Student: What surface does this nanobody cover on its target, a TfoX N-terminal domain-containing protein from Anaerolineae?

Target: MIHNDIVEDLEVVLRVALSQVAPDAVLMTKRMFGGAGFFVYGKIFAAWFRNDRLSLKLSEIDREYLLSLDDTAQSMMSAYIDVPTAWLTDPDALAPWLERSLAYSVKGK

Starting nanobody: QVQLVESGGALVQPGGSLRLSCAASGFTSPKKLVRWYRQAPGKEREWVAGMLMKSSRISYEDSVKGRFTISRDDARNTVYLQMNSLKPEDTAVYYCNVFSERFYWGQGTQVTVSS

Structure prediction before any mutation:
């Protein structure tokens, strides 16, 4: 059982990456579907589905590109891709993709 | 006051080993993410390794996997980077970066790998 540990870690990762691409955004976390959803501006953009991964909500084109990389996977929800685990300690790698996720999720895709 | 002090940088021959330390003091909130960066002359600073402090999840940049190991000693409030099988390409100033409630950087420690 590591749900509390990984959710707090994911919040750290997301806050660090958000500071680069949306410094005014306030991260909100909701426990939902037995995992967690991550929100800014009232829109879900990322999730944790009770595994050791962070999932980003992304456009179909961005999802297809991420799936071509190592250490990614289609998440249990069709709009989400599990990002490489190395990005969890490299928010600089995550930040451009977080920006793409926000553009998709907040602007309506 | 918050301080991060890197130490352990030295001149070493190729194939040698060094252990870098990032000693922290003055933090009133937990360290949450600790990263090592390096900057070679004329290059941009690059990420090397990182640790999420709550879970101890660790990741490495591809070129150092299997050669570098990040670790921690919470009693000494210190994070380490063990560097083995050093190559001339590893020559750089190595920086510790800590996220707590904000970002903190150390001043760096020079590692030089040369025959």
């Amino acid at each position: 059982m590591i749900h509390n540990d990984i959710v707090e870690d994911l919040e750290v990762v997301l806050r660090v990456a958000l500071s680069q691409v949306a410094p005014d955004a306030v991260l909100m976390t909701k426990r939902m579907f037995g995992g967690a959803g991550f929100f800014v501006y009232g829109k879900i953009f990322a999730a944790w589905f009770r595994n050791d991964r962070l999932s980003l909500k992304l456009s179909e084109i961005d999802r297809e590109y991420l799936l071509s990389l190592d250490d990614t996977a289609q998440s249990m929800m069709s709009a989400y891709i599990d990002v490489p685990t190395a990005w969890l300690t490299d928010p600089d790698a995550l930040a451009p993709w977080l920006e793409r996720s926000l553009a998709y999720s907040v602007k309506g895709k | 006051q918050v301080q991060l002090v890197e130490s352990g940088g030295a001149l070493v021959q190729p194939g040698g080993s060094l252990r870098l330390s990032c000693a922290a003091s003055g933090f009133t909130s937990p360290k949450k993410l600790v990263r090592w960066y390096r900057q070679a002359p004329g290059k941009e600073r690059e990420w090397v390794a990182g640790m999420l402090m709550k879970s101890s999840r660790i990741s490495y940049e591809d070129s150092v996997k299997g050669r570098f190991t990040i670790s921690r000693d919470d009693a000494r409030n210190t994070v380490y980077l063990q560097m083995n099988s050093l190559k001339p390409e590893d020559t750089a100033v190595y920086y510790c970066n800590v996220f707590s409630e904000r970002f903190y950087w150390g001043q760096g420690t020079q590692v030089t790998v040369s025959s």

Tutor: A mostly helical patch: the target's acidic E8 and D9, its hydrophobic V12, V13 and V16, and a stretch around T89. Numbering runs sequentially along each chain, without an antibody scheme. All structures and outcomes here are computed, so real binding may differ.

Student: The binder's S59, in CDR2, rests on the target's A86 and hydrogen-bonds to T89. Does S59R render the binder less effective?

Tutor: Yes, far less effective in the prediction, with no reliable binding pose. Arginine is probably too long to settle where serine sits. The starting design remains our template, the best so far.

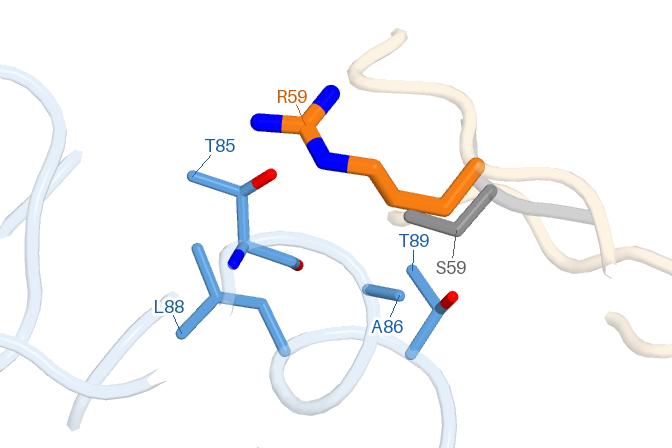
S59R near the target's T85, A86, L88 and T89, with the old side chain gray, the new one orange and target residues blue. These views use one predicted model apiece and draw its polar contacts as dashes; the description keeps to bonds found in a majority of the models.

Student: The binder's neighboring I58 only grazes the target's T89. What happens to binding with I58D and S59D together?

Tutor: It probably deteriorates sharply, and the model cannot place the binder with confidence. Added negative charge may suit this acidic target poorly, but the swaps can't be judged separately.

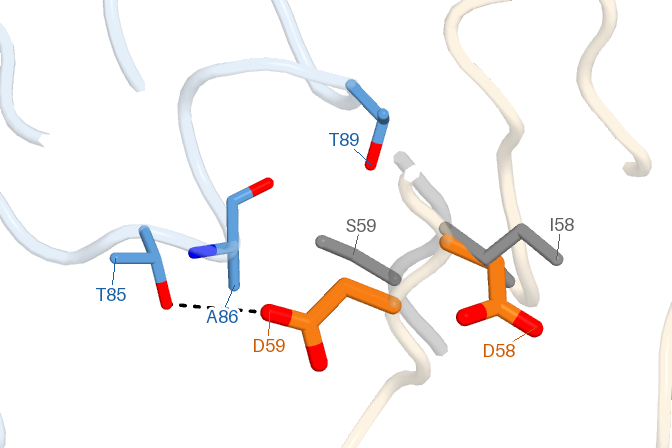
I58D and S59D beside the target's T85, A86 and T89.

Student: R57, in CDR2, leans on the target's L88. How would you classify R57I?

Tutor: Strongly affinity-enhancing, as predicted, so it enters the template. Isoleucine just brushes the target's I6, L88 and T89. The binder's K54 gains a backbone hydrogen bond to D9, though other contacts go, including the bond from the binder's Y37 to D92. A compact hydrophobic group may suit this spot better than a long charged one.

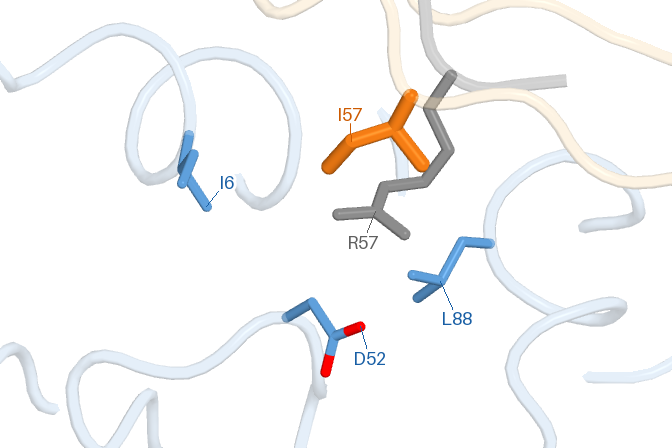
R57I with the target's I6, D52 and L88.

Student: K32, in CDR1, lies against the target's V12. Tell me if K32P compromises binding.

Tutor: Yes, predicted binding is badly compromised. Proline still touches V12, so the contacts don't explain it. Its ring might force an unfavorable loop shape.

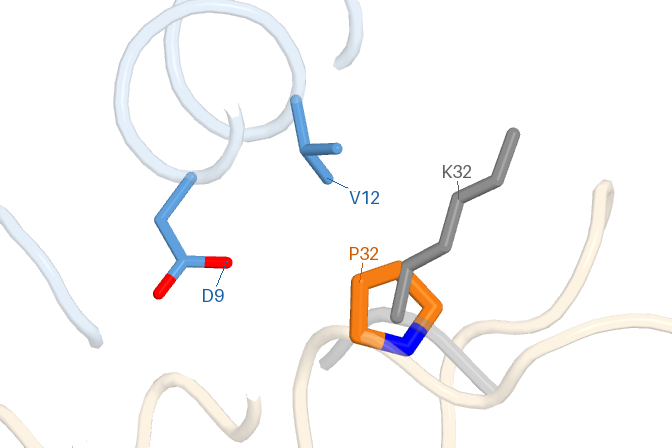
K32P near the target's D9 and V12.

Student: The binder's L52, in CDR2, nestles among the target's D9, V13, L88 and T89. What happens to affinity with L52D?

Tutor: Predicted affinity falls steeply, and no trustworthy pose emerges. Aspartate would bring a charge into a largely hydrophobic spot, next to the like-charged D9.

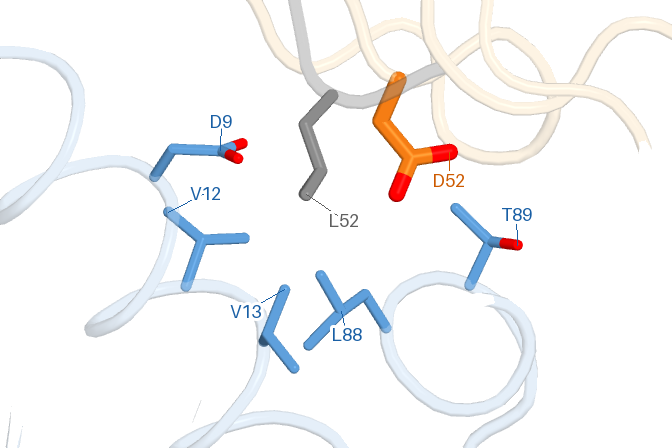
L52D among the target's D9, V12, V13, L88 and T89.

Student: Does L52H, replacing that same leucine, render the binder less effective?

Tutor: Yes, it is expected to be much less effective, again without a dependable pose. Histidine is mostly uncharged, so the problem likely goes beyond charge: this spot seems to favor leucine's shape and nonpolar surface.

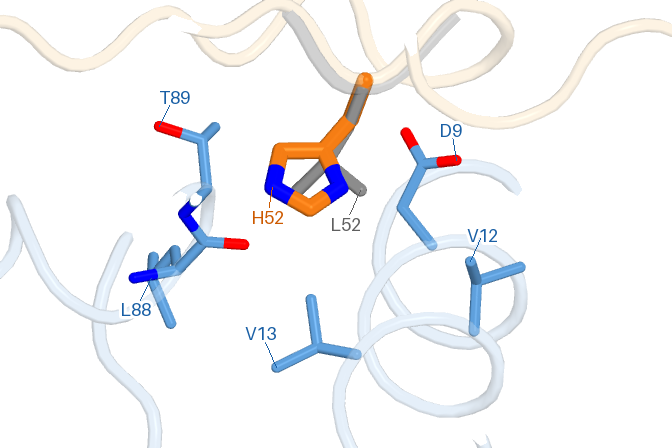
L52H, overlaid on the template's pose, with the target's D9, V12, V13, L88 and T89.

Student: G50, in CDR2, makes only glancing contact with the target's T89. What happens to binding when the binder carries G50R?

Tutor: It probably deteriorates greatly, and the placement becomes uncertain. Having no side chain, glycine may be leaving room for T89 that arginine would fill.

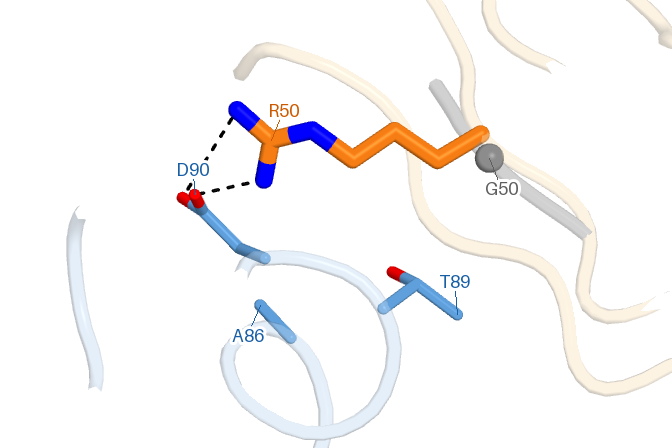
G50R near the target's A86, T89 and D90.

Student: R35, in CDR1, lightly touches the target's T89 and P91. Classify the R35Y variant.

Tutor: Heavily affinity-reducing in the model, with no convincing pose. Such light contacts don't account for that, though a rigid ring may fit worse than a flexible positive chain near the target's D90.

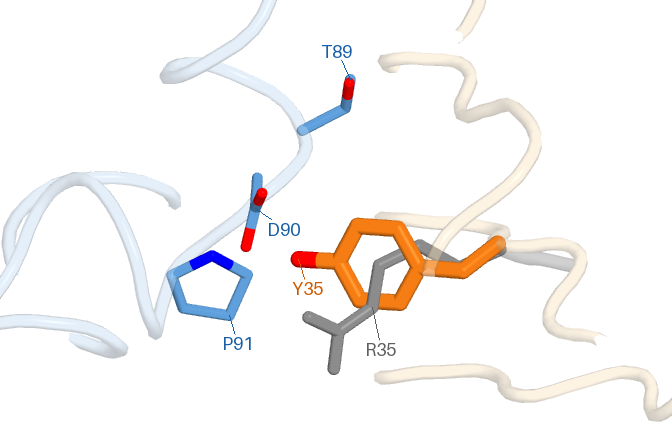
R35Y beside the target's T89, D90 and P91.

Student: S56, in CDR2, skims the target's D9, while F99, in CDR3, covers V12 and V16. Tell me if S56G with F99Y compromises binding.

Tutor: It doesn't; predicted binding strengthens, and both swaps join the template. The contacts are essentially unchanged and offer no explanation. Glycine might ease the CDR2 turn, and tyrosine keeps a ring over the valines, but neither can take the credit alone.

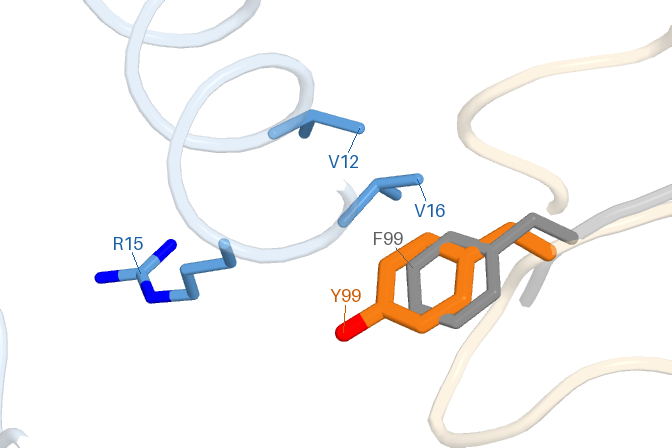
F99Y with the target's V12, R15 and V16.

Student: L33, in CDR1, meets the target's T89. S55, in CDR2, sits against D5 and I6 and hydrogen-bonds to D9 through side chain and backbone. What happens to affinity with L33F plus S55H?

Tutor: Computed affinity falls a long way. F33 touches the target's V12 and V16 instead, while H55 contacts N4 and I6 and keeps a hydrogen bond to D9. The backbone bonds from binder positions 54 and 55 to D9 both vanish. Either larger residue could be nudging the loop out of place.

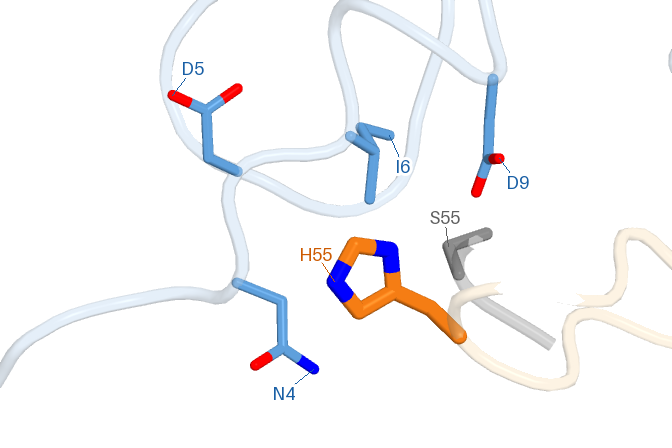
S55H near the target's N4, D5, I6 and D9.

Student: The binder's K54, in CDR2, touches the target's D5, forms a salt bridge with E8 and bonds to D9 through its backbone. Does K54M render the binder less effective?

Tutor: Yes, less effective by prediction. Methionine lies against E8, but the salt bridge, the D9 bond and the D5 contact are gone. This acidic corner probably rewards a positive charge.

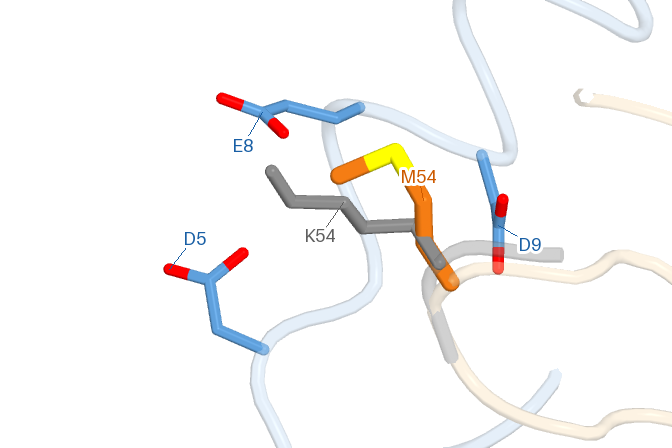
K54M with the target's D5, E8 and D9.

Student: The binder's I57 brushes the target's L88 and T89, and F103, in CDR3, rests on V16. What happens to binding with I57R and F103D?

Tutor: It probably deteriorates. R57 returns to L88, and D103 hardly reaches V16. The binder's Y37 regains its bond to D92, while K54 loses its bond to D9. Undoing the earlier swap plausibly hurts, as might stripping the ring from V16, but their shares are unknown.

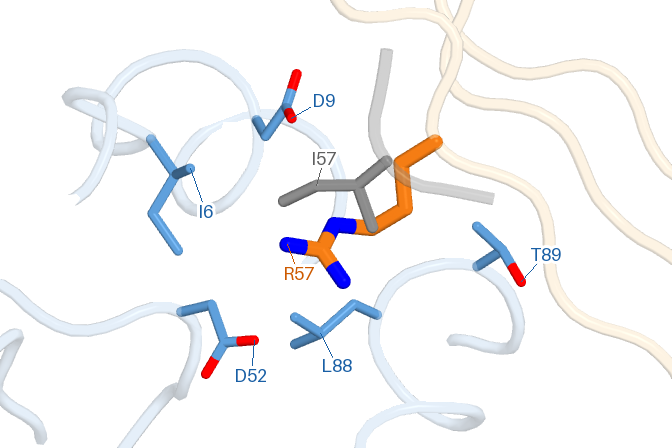
I57R with the target's I6, D9, D52, L88 and T89.

Student: The binder's G50 grazes the target's T89, and S59 now hydrogen-bonds to T89 and the backbone of A86. Classify G50F with S59I.

Tutor: Predicted to be severely affinity-reducing, with no credible pose. Both add bulk near T89, and isoleucine lacks serine's hydroxyl, so either could be responsible.

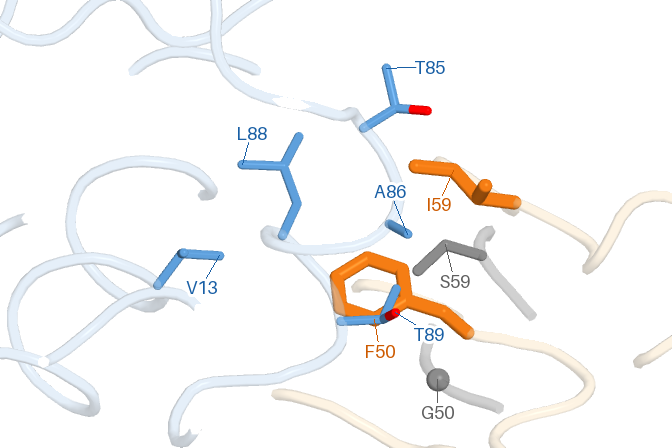
G50F and S59I near the target's V13, T85, A86, L88 and T89.

Student: The binder's Y99 covers the target's V12 and V16. Tell me if Y99R compromises binding.

Tutor: Yes, modelled binding is compromised. Arginine leaves V16 and scarcely meets V12. The valines likely prefer a broad aromatic face, which phenylalanine and tyrosine both supply.

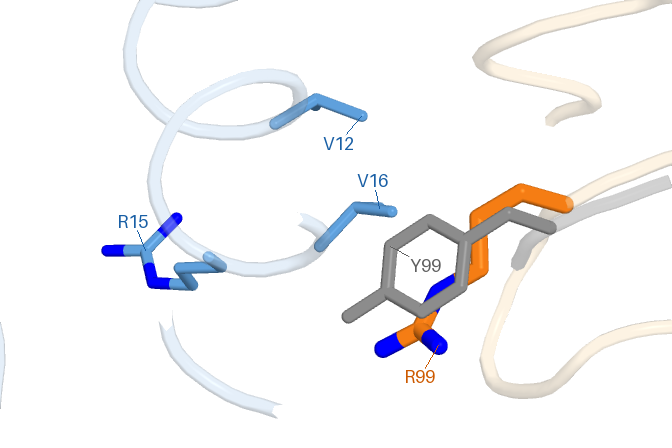
Y99R with the target's V12, R15 and V16.

Student: Back at the binder's G50, just touching the target's T89, what happens to affinity when G50T is introduced?

Tutor: Expected affinity falls sharply, and the model finds no pose it trusts. Even a modest side chain seems too much, which supports the idea that this position needs empty space.

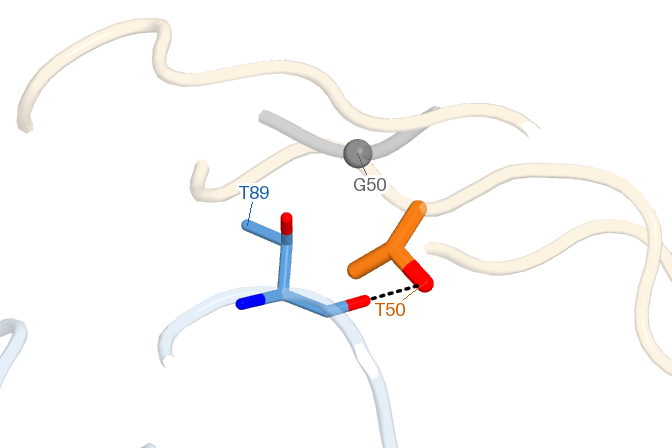
G50T beside the target's T89.

Student: The binder's S55 sits against the target's D5 and I6 and hydrogen-bonds to D9. Does S55T alone render the binder less effective?

Tutor: No, it is predicted to be more effective, and the template takes it on. Threonine keeps the D9 bonds and also packs against that residue, probably because it adds a methyl without giving up the hydroxyl. The binder's S59 also trades its bonds to A86 and T89 for a bond to the T85 backbone.

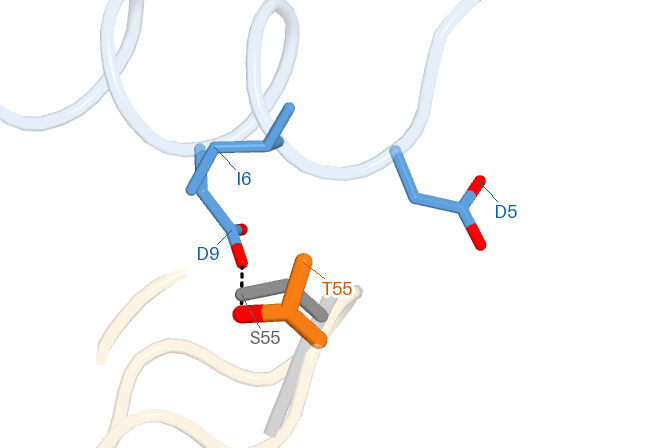
S55T with the target's D5, I6 and D9.

Student: Besides that T85 bond, the binder's S59 lies against the target's A86 and T89. What happens to binding with S59H?

Tutor: It probably deteriorates. Histidine keeps the bond and contacts T85 and A86, but leaves T89, and the binder's framework W47 loses touch with A86. As with arginine, though less drastically, extra size seems to disturb a close fit.

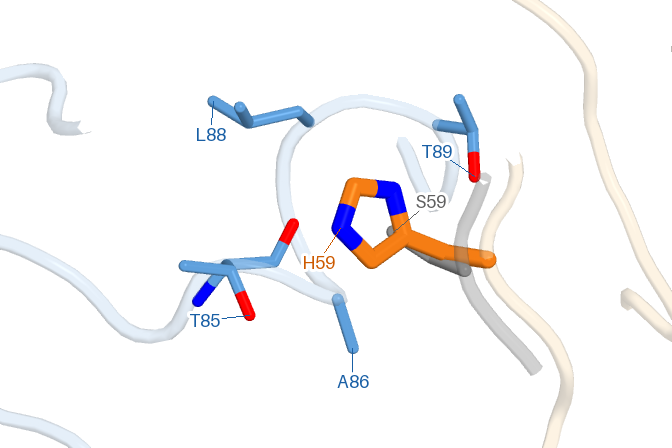
S59H near the target's T85, A86, L88 and T89.

Student: With the binder's G50 still skimming the target's T89, and S59 bonded to T85, classify G50T plus S59V.

Tutor: Strongly affinity-reducing in the prediction, with no settled pose. G50T did as much alone in the previous template, so this says little about valine.

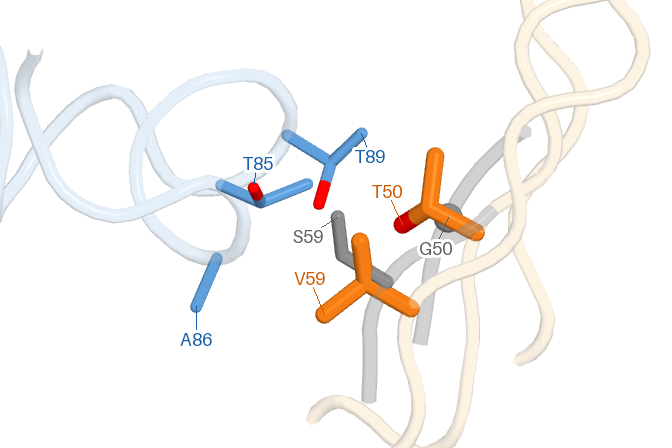
G50T and S59V near the target's T85, A86 and T89.

Student: The binder's K54 touches the target's D5, pairs with E8 and bonds to D9. Tell me if K54N compromises binding.

Tutor: Yes, computed binding is compromised. Asparagine hydrogen-bonds to E8 and the D5 backbone and retains the D9 bond, yet forms no salt bridge. Together with methionine, that suggests the charge itself matters.

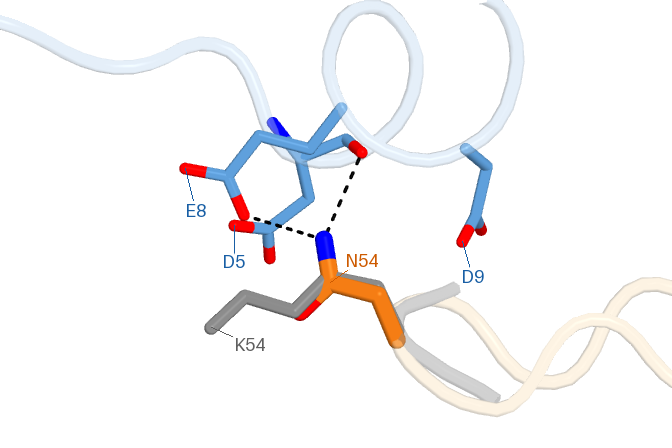
K54N with the target's D5, E8 and D9.

Student: Which design comes out best overall?

Tutor: The template carrying S55T, S56G, R57I and F99Y. It is predicted to bind far better than the start, with a confidently modelled interface.

Its sequence: QVQLVESGGALVQPGGSLRLSCAASGFTSPKKLVRWYRQAPGKEREWVAGMLMKTGIISYEDSVKGRFTISRDDARNTVYLQMNSLKPEDTAVYYCNVYSERFYWGQGTQVTVSS

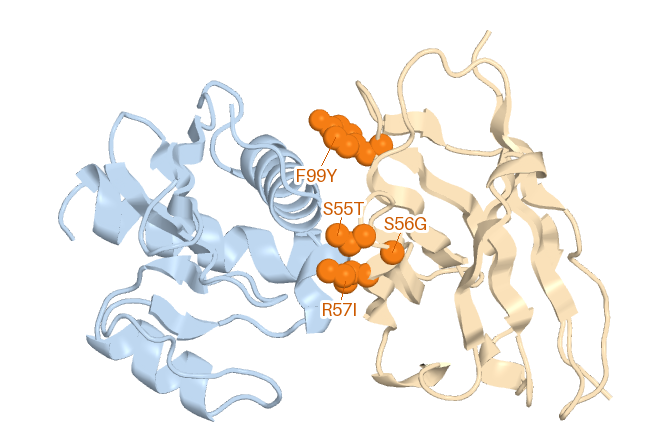
The final complex, with the target pale blue, the binder pale orange and side chains that differ from the start as orange spheres.

Student: So what does this target want from a binder?

Tutor: The predictions favor a closely fitted CDR2. At the acidic end, that means a positive K54 for the target's E8 and a small hydroxyl-bearing residue at 55, preferably threonine, for D9. In the middle they favor hydrophobic groups: L52 against the target's V13 and T89, isoleucine over arginine at 57, and an aromatic ring at 99 over V12 and V16. The binder's F103, L33 and W47 add contacts, though none is tested alone.

Around the target's T85 to T89, the predictions favor leaving room, with glycine at binder position 50 and serine at 59. They disfavor bulk at those positions, polar replacements for L52, an uncharged residue at 54, arginine at 99, proline in place of K32 and tyrosine in place of R35.